A phenylalanine on a strand of the target, the DUF2007 domain-containing protein from Thermotogaceae, lay where two loops of a designed nanobody met. All structures and binding effects described here were predicted by computation, and none was measured.

Target sequence: MWKILFEQIDFTTANLIKALLEDNGVEVVIKSAKEFDPVIFGQGGMVQILVKEEDFEKAQQLLKEAQADEQNSSL

Starting nanobody: QVQLVESGGGLVQAGDSLRLSCAASGRTSSILIMGWFRQAPGKERERVASIFSIGGVTDYADSVKGRFTISRDNAKRTLYLQMNTLKPEDTAVYYCAANTWDGAAYWGQGTQVTVSS

Folding the sequences together gives this model.
Amino acid sequence: MWKILFEQIDFTTANLIKALLEDNGVEVVIKSAKEFDPVIFGQGGMVQILVKEEDFEKAQQLLKEAQADEQNSSL
Amino acid sequence: QVQLVESGGGLVQAGDSLRLSCAASGRTSSILIMGWFRQAPGKERERVASIFSIGGVTDYADSVKGRFTISRDNAKRTLYLQMNTLKPEDTAVYYCAANTWDGAAYWGQGTQVTVSS
């Protein structure tokens, strides 16, 4: 089963997250906003990120660790 | 739980500059993505700019590219939007938003920016 990791983020950031997760063995799907609901989705370029349910916690941990590494490097 | 509070909005003339601030509190170490959104009356909310904490990569809507700059001060836990060369079409309520690494989204209350001719 596919699970939503991020509900609505910009496409540029989504591709960076996808690259990071896939480099670590997590399969990622990016879904565009629904085309038939202009009241909810008037913002072009917003996407969802999905991962497999079994990878959900691993994906979150990978992002948490990558952010922590950035903090240490910025010292 | 993350709290976001915007400030710095106001009434300015076309061509002016304005700097918005967004103070973050709570579990701010969990914030992975921050951004500015805006909503004009009768229009959908649109993304203005975003910053990804990993690598510090920024992205801008085409309508503001070259005029607006997003930045962070991690020590102050504050996000900024420097808005230069303001136009009447920039008039909107501006919202600060954040995503944490677990995918949760948080929004501020908004700050009004009005640009008159």
């Amino acid at each position: 089963m596919w699970k939503i990791l991020f509900e609505q983020i910009d496409f540029t950031t989504a591709n960076l997250i996808k690259a990071l997760l896939e480099d670590n063995g997590v399969e990622v799907v990016i879904k565009s906003a629904k085309e038939f609901d202009p009241v909810i989705f008037g913002q072009g370029g917003m996407v969802q990120i999905l991962v497999k349910e079994e990878d959900f916690e691993k994906a979150q941990q990978l992002l948490k660790e990558a952010q922590a590494d950035e903090q240490n490097s910025s010292l | 739980q993350v709290q976001l509070v915007e400030s710095g909005g106001g009434l300015v003339q076309a061509g002016d500059s304005l700097r918005l601030s967004c103070a973050a509190s709570g579990r701010t170490s969990s914030i992975l993505i921050m951004g500015w959104f805006r909503q004009a009356p009768g229009k959908e909310r649109e993304r203005v700019a975003s910053i990804f904490s990993i690598g510090g990569v920024t992205d801008y809507a085409d309508s503001v590219k070259g005029r607006f700059t997003i930045s962070r001060d991690n020590a102050k836990r504050t996000l900024y939007l420097q808005m230069n060369t303001l136009k009447p079409e920039d008039t909107a309520v501006y919202y600060c938003a954040a995503n944490t690494w677990d995918g949760a989204a948080y929004w501020g209350q908004g700050t009004q920016v009005t640009v008159s001719s």

That phenylalanine, F6, touched the binder's L32 and I33 in CDR1 and N99 in CDR3. CDR2 covered the target helix bearing T13, L16, I17 and L20, and all three loops reached a helical stretch from target Q60 to E70. Each step was made on the baseline, the best design up to that point.

The first step was I54P in CDR2, where the isoleucine rested against target L20 and A66. Carrying this change, the binder formed a predicted interaction that roughly matched that of the baseline. Proline kept the contact with A66 and gave up L20, which suggested that the full reach of isoleucine was dispensable. The starting design remained the baseline.

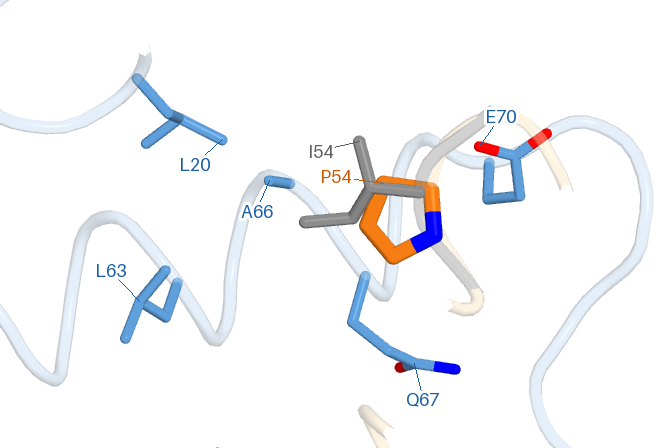
I54P is shown near target L20, A66 and E70, with the old side chain in gray, the new one in orange and target residues in blue. Only one of the repeated predictions is pictured each time, with dashes for its possible hydrogen bonds; the text goes by what most predictions agree on, which may be fewer bonds.

The second step combined W101S and D102N in CDR3. The tryptophan lay against target Q60, L63 and K64, and the aspartate had a backbone hydrogen bond to Q60. The variant was predicted to be less able to bind and was set aside. N102 preserved the bond, but S101 reached only K64. Loss of the broad indole surface was a plausible cause, although the two changes were not separated.

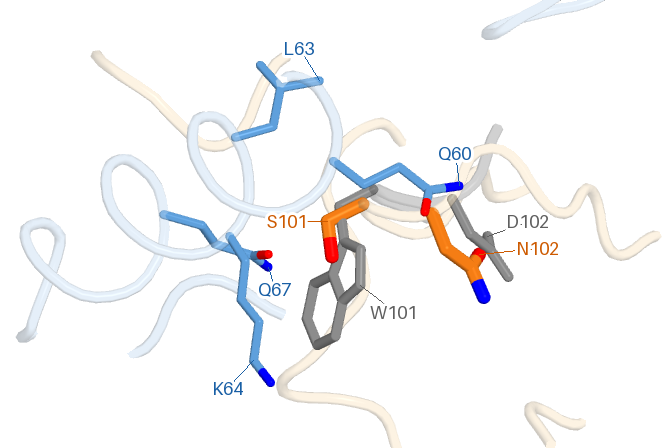
W101S and D102N are shown with target Q60, L63 and K64.

Next came S30T in CDR1 with D102Y. The serine only grazed target Q67, while the aspartate made its backbone bond to Q60. Engagement with the target likely intensified, and this variant became the baseline. T30 stayed marginal, whereas Y102 kept the bond and also leaned on Q60. The added aromatic surface may have helped, but a contribution from the threonine could not be excluded.

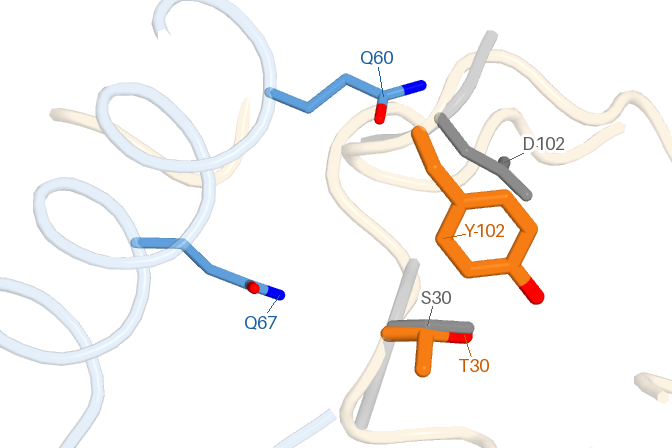
D102Y and S30T appear beside target Q60 and Q67.

The fourth step made F52M and G55R in CDR2. The phenylalanine covered target T13, L16 and I17, and the glycine backbone bonded to E70. With both changes, the modelled interaction was far weaker than that of the baseline, and neither was kept. R55 retained the bond, but M52 touched only I17, and binder R47 parted from target M46. A flexible methionine may have covered the helix less well than a ring, or position 55 may have needed the backbone freedom of glycine.

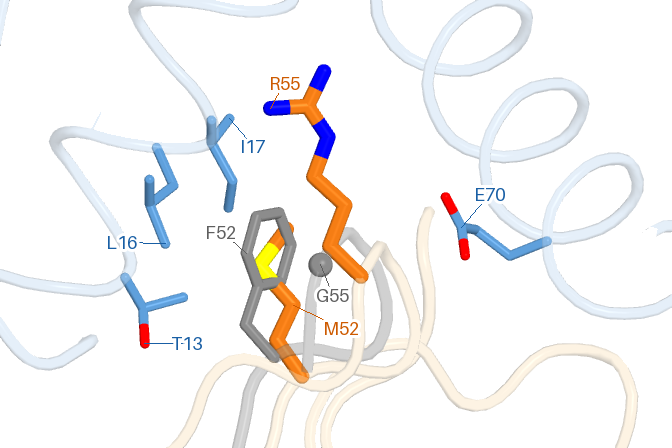
F52M and G55R are drawn with target T13, L16, I17 and E70.

The fifth step paired V57H in CDR2 with T100W in CDR3. The valine sat against target L16, and the threonine brushed F6. This variant was expected to be much less able to bind and was dropped. It could not be placed reliably on the target, so its contacts were unknown. A more polar group beside the leucine and a bulky ring within CDR3 were both possible causes.

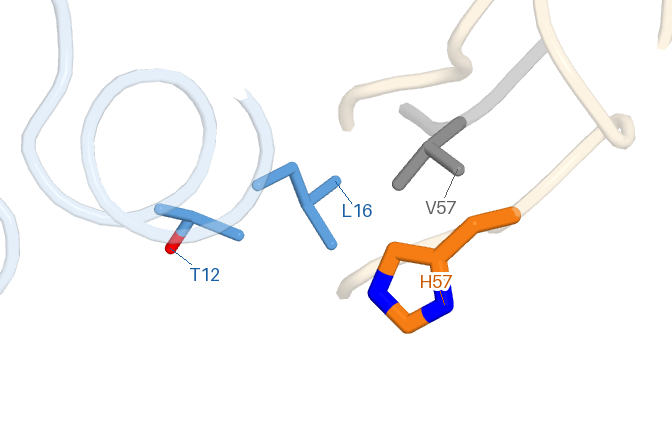
V57H is shown next to target T12 and L16.

The sixth step brought together T30I, S50G and Y102N. T30 lightly touched target Q67, S50 in CDR2 hydrogen-bonded to target D10, and Y102 both bonded to and rested on target Q60. Predicted engagement faded sharply, and the baseline stood. No dependable bound structure emerged. The changes removed the serine hydroxyl and the tyrosine ring, but the loss could not be assigned to any one position.

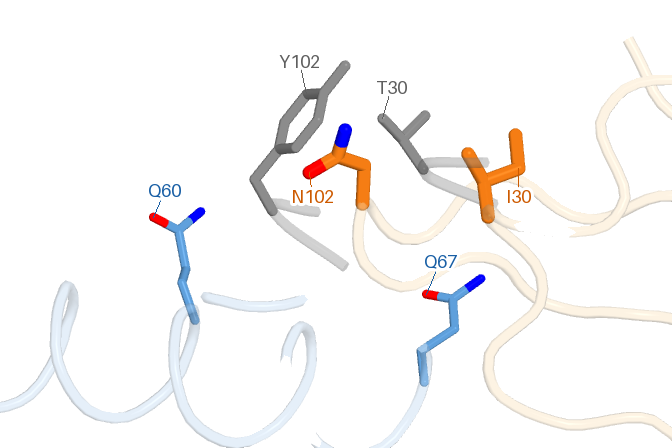
Y102N and T30I are pictured with target Q60 and Q67.

The seventh step was T100V alone, at the threonine that scarcely met target F6. Carrying valine, the binder formed a far weaker predicted interaction, so threonine stayed. The binding geometry was uncertain, and the old contacts did not explain the result. Valine resembles threonine in size and branching but, like the earlier tryptophan, lacks its hydroxyl, which perhaps helped hold CDR3 in shape.

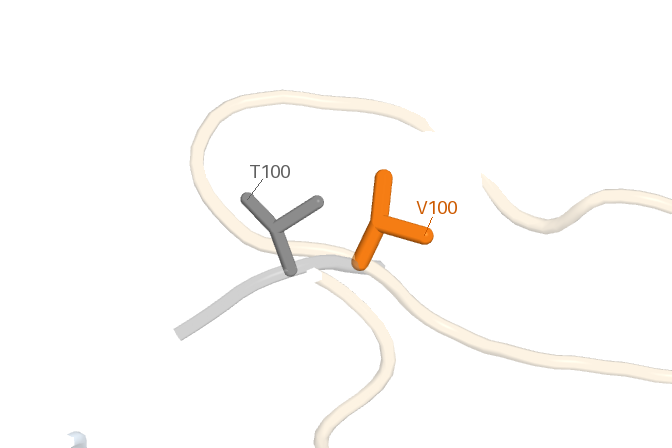
T100V is shown with no target residue near enough to be drawn.

The eighth step joined T30N to G103D in CDR3. Both old residues were peripheral, the threonine skimming target Q67 and the glycine L5 and F6. The pair was computed to leave the binder much less able to bind and was discarded. There was no trustworthy arrangement to inspect. Aspartate might have crowded the target strand or restricted the loop, though the asparagine could also have mattered.

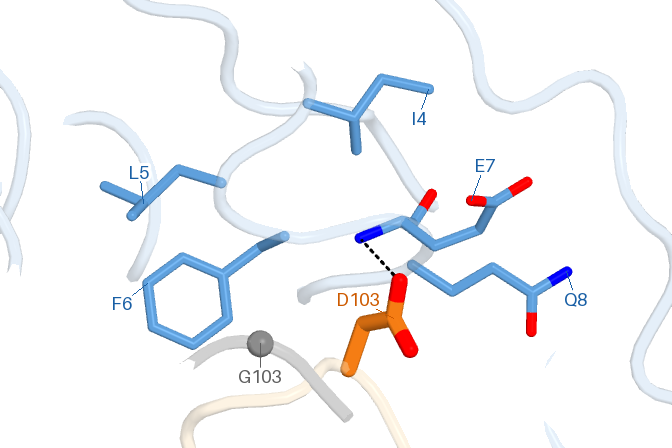
G103D appears alongside target L5, F6, E7 and Q8.

The ninth step was I33T in CDR1, where isoleucine contacted target F6, I9 and T13. Engagement likely remained about steady, and the baseline was unchanged. T33 held I9 and T13 but lost F6. Elsewhere, binder N99 gained contact with I9 and a hydrogen bond to the backbone of target Q8, which binder W107 now touched. Binder R47 left target M46, and binder D59 no longer sat near the like charge of target D10. These gains and losses apparently balanced.

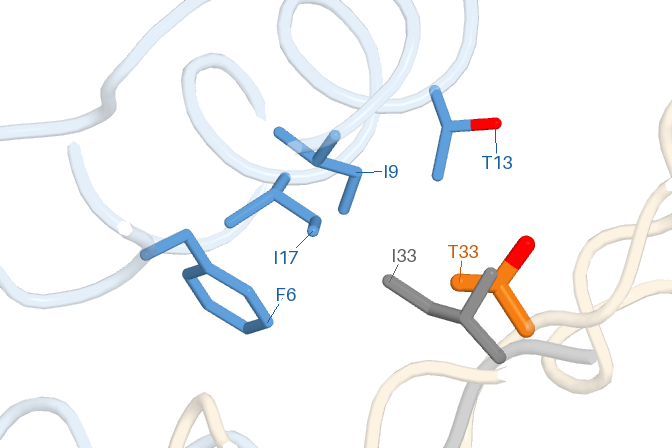
I33T is drawn among target F6, I9, T13 and I17.

The tenth step comprised S53L, I54R and Y102N. In the baseline, the serine grazed target Q67 and E70, the isoleucine now lay against A66 and E70, and the tyrosine held Q60. The modelled interaction was far weaker, and none of the changes was retained. Without a reliable placement, the cause stayed open. Arginine may have suited the small, nonpolar A66 poorly, and the tyrosine ring was again missing.

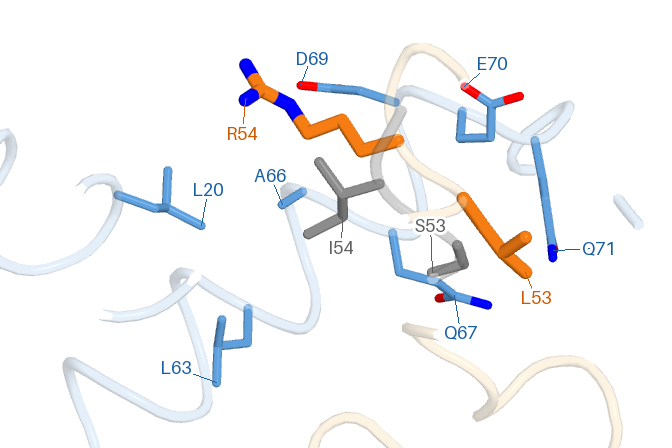
I54R and S53L are shown near target L20, A66, Q67 and E70.

The eleventh step introduced S29L in CDR1 and G55L in CDR2, at residues with backbone hydrogen bonds to target Q67 and E70, respectively. The variant was predicted to be much less able to bind and was not carried forward. Both bonds survived, so the contacts offered no explanation. As with G55R, replacing glycine may have strained the loop, but neither change at position 55 was made alone.

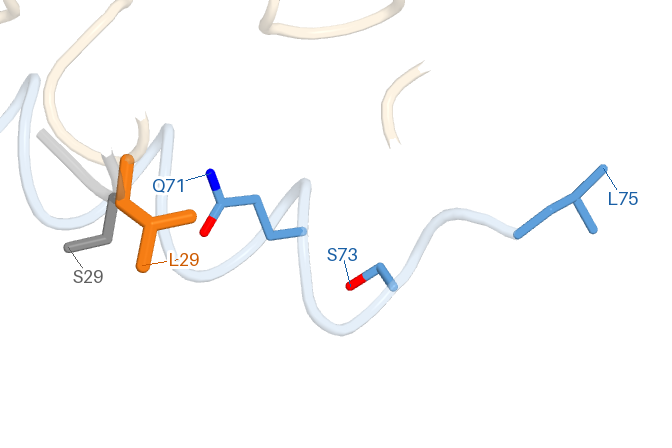
S29L is pictured beside target Q71, S73 and L75.

The twelfth step coupled I54T with W101Y. The isoleucine touched target A66 and E70, and the tryptophan spanned Q60, L63 and K64. Engagement likely fell steeply, leaving the baseline in place. The complex could not be modelled with confidence. A smaller aromatic ring may have been an inadequate substitute for indole, although the polar threonine could have shared responsibility.

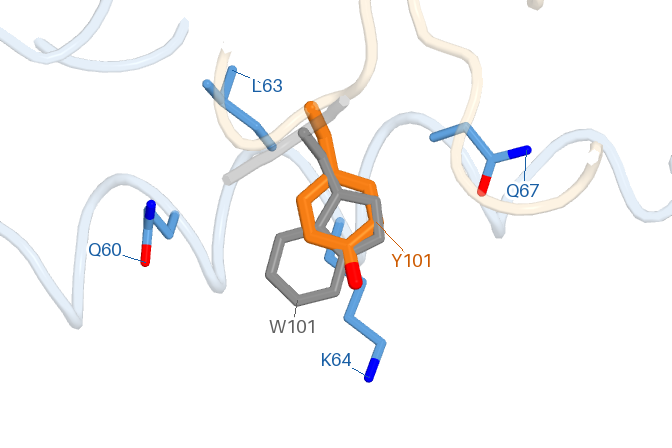
W101Y is shown with target Q60, L63, K64 and Q67.

The thirteenth step, W101Q, changed only that tryptophan on target Q60, L63 and K64. Carrying glutamine, the binder formed a far weaker predicted interaction, and tryptophan was kept. Although the new contacts could not be established, this step isolated the position. Together with the serine and tyrosine variants, it suggested that the leucine and the aliphatic parts of its polar neighbours favored a large, flat, nonpolar partner.

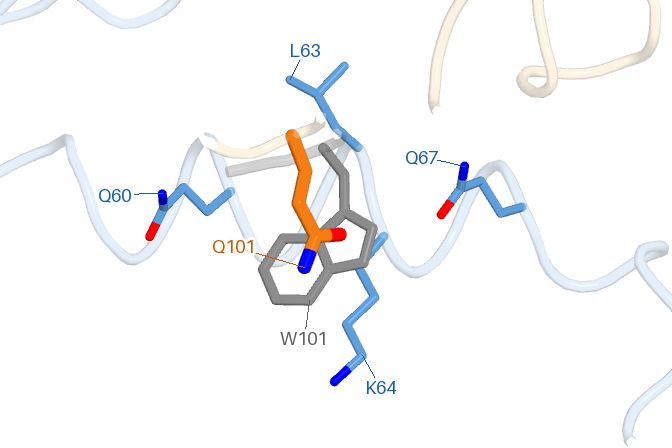
W101Q appears near target Q60, L63, K64 and Q67.

The fourteenth step combined I33T, S53Y and I54P. Binder I33 contacted target F6, I9 and T13, the serine brushed Q67 and E70, and binder I54 rested on A66 and E70. The variant was expected to be better able to bind and became the baseline. Yet T33 touched only T13, P54 only A66, and Y53 hardly reached E70.

The new contacts lay elsewhere. Binder R47 formed a salt bridge with target D10, binder L32 reached target I17, and binder N99 bonded to the backbone of target Q8. Binder D59 was no longer close to the negative charge of D10, while the S50 bond to D10 and the R47 contact with target M46 were lost. A shift toward better charge pairing may explain the gain. I33T and I54P had each been about neutral alone, but S53Y was never isolated, so the credit belonged to the combination.

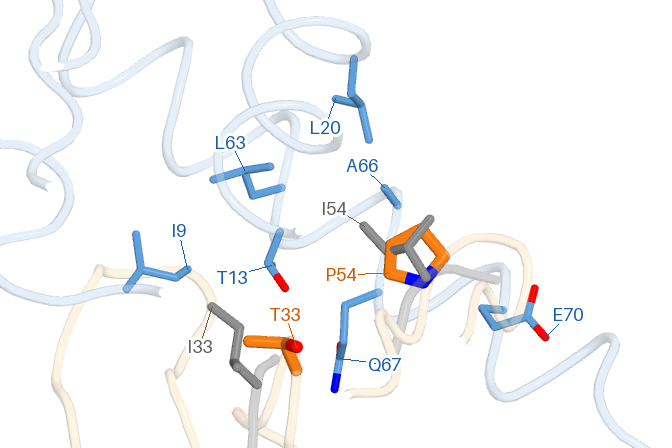
I54P and I33T are drawn with target I9, T13, L20, A66 and E70.

The fifteenth step was G56L in CDR2, at a glycine in only faint contact with target E70. Predicted engagement intensified, and the leucine joined the baseline. L56 lay against E70, binder R72 bonded to the backbone of that glutamate, and target Q71 gained a contact with binder Y53 and a backbone hydrogen bond with binder I31. The bond from binder G55 to E70 was lost. Leucine probably covered the aliphatic stem of the glutamate and helped seat this end of the helix.

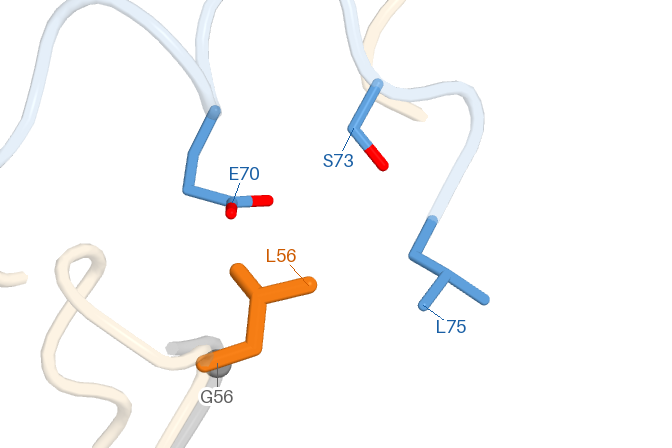
G56L is shown beside target E70, S73 and L75.

The sixteenth step was Y102P, at a tyrosine whose contact in this baseline was its backbone hydrogen bond to target Q60. With proline, the modelled interaction was far weaker, so tyrosine remained. No credible bound arrangement was found. Aspartate, asparagine and tyrosine had all supported the bond, whereas proline has no amide hydrogen and restricts the backbone, so it may have broken that bond or displaced the neighbouring W101.

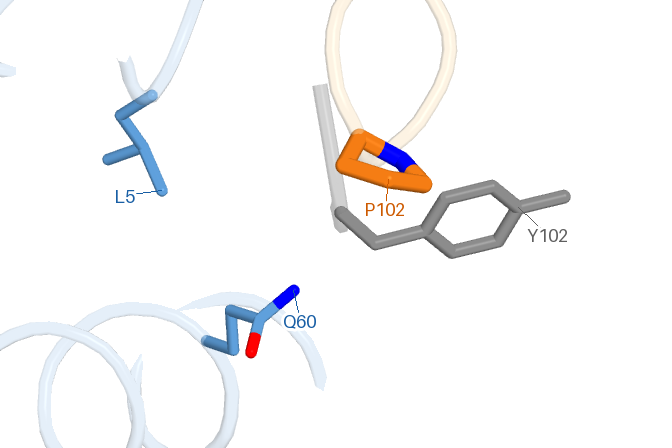
Y102P is pictured with target L5 and Q60.

The best design overall came from the fifteenth step and carried S30T, I33T, S53Y, I54P, G56L and D102Y. It was predicted to bind far better than the starting nanobody, and its interface was modelled with confidence.

Final nanobody: QVQLVESGGGLVQAGDSLRLSCAASGRTSTILTMGWFRQAPGKERERVASIFYPGLVTDYADSVKGRFTISRDNAKRTLYLQMNTLKPEDTAVYYCAANTWYGAAYWGQGTQVTVSS

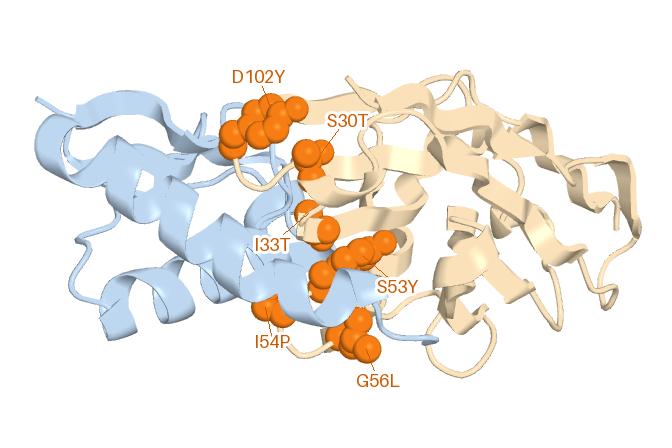
The whole final complex is shown with the target in pale blue, the binder in pale orange and the side chains that differ from the start as orange spheres.

For this target, the predictions favored broad nonpolar coverage of the helices. The clearest case was tryptophan at binder position 101, lying across target Q60, L63, K64 and Q67. Binder F52 covered target L16, I17 and L20, with V57 also on L16, and binder L32 linked target F6 to both helices, although none of these was changed alone. Position 33 accepted isoleucine or threonine, and position 54 isoleucine or proline.

Around that core, the predictions favored leucine at 56 against target E70 and a residue at 102 able to keep the backbone bond to target Q60. Tyrosines at 53 and 102 were favored as parts of combined changes. The best model also paired binder R47 with the acidic target D10 and held target Q8, E70 and Q71 through hydrogen bonds involving the backbone.

The predictions argued against shrinking W101, putting proline at 102 or removing the hydroxyl of T100. Less certainly, because the changes came in groups, they also argued against replacing F52, G55 or G103. Slight contact with the target was a poor guide to which positions could be changed: G56 and T100 both began at the margin, yet leucine at the first improved predicted binding and valine at the second greatly weakened it.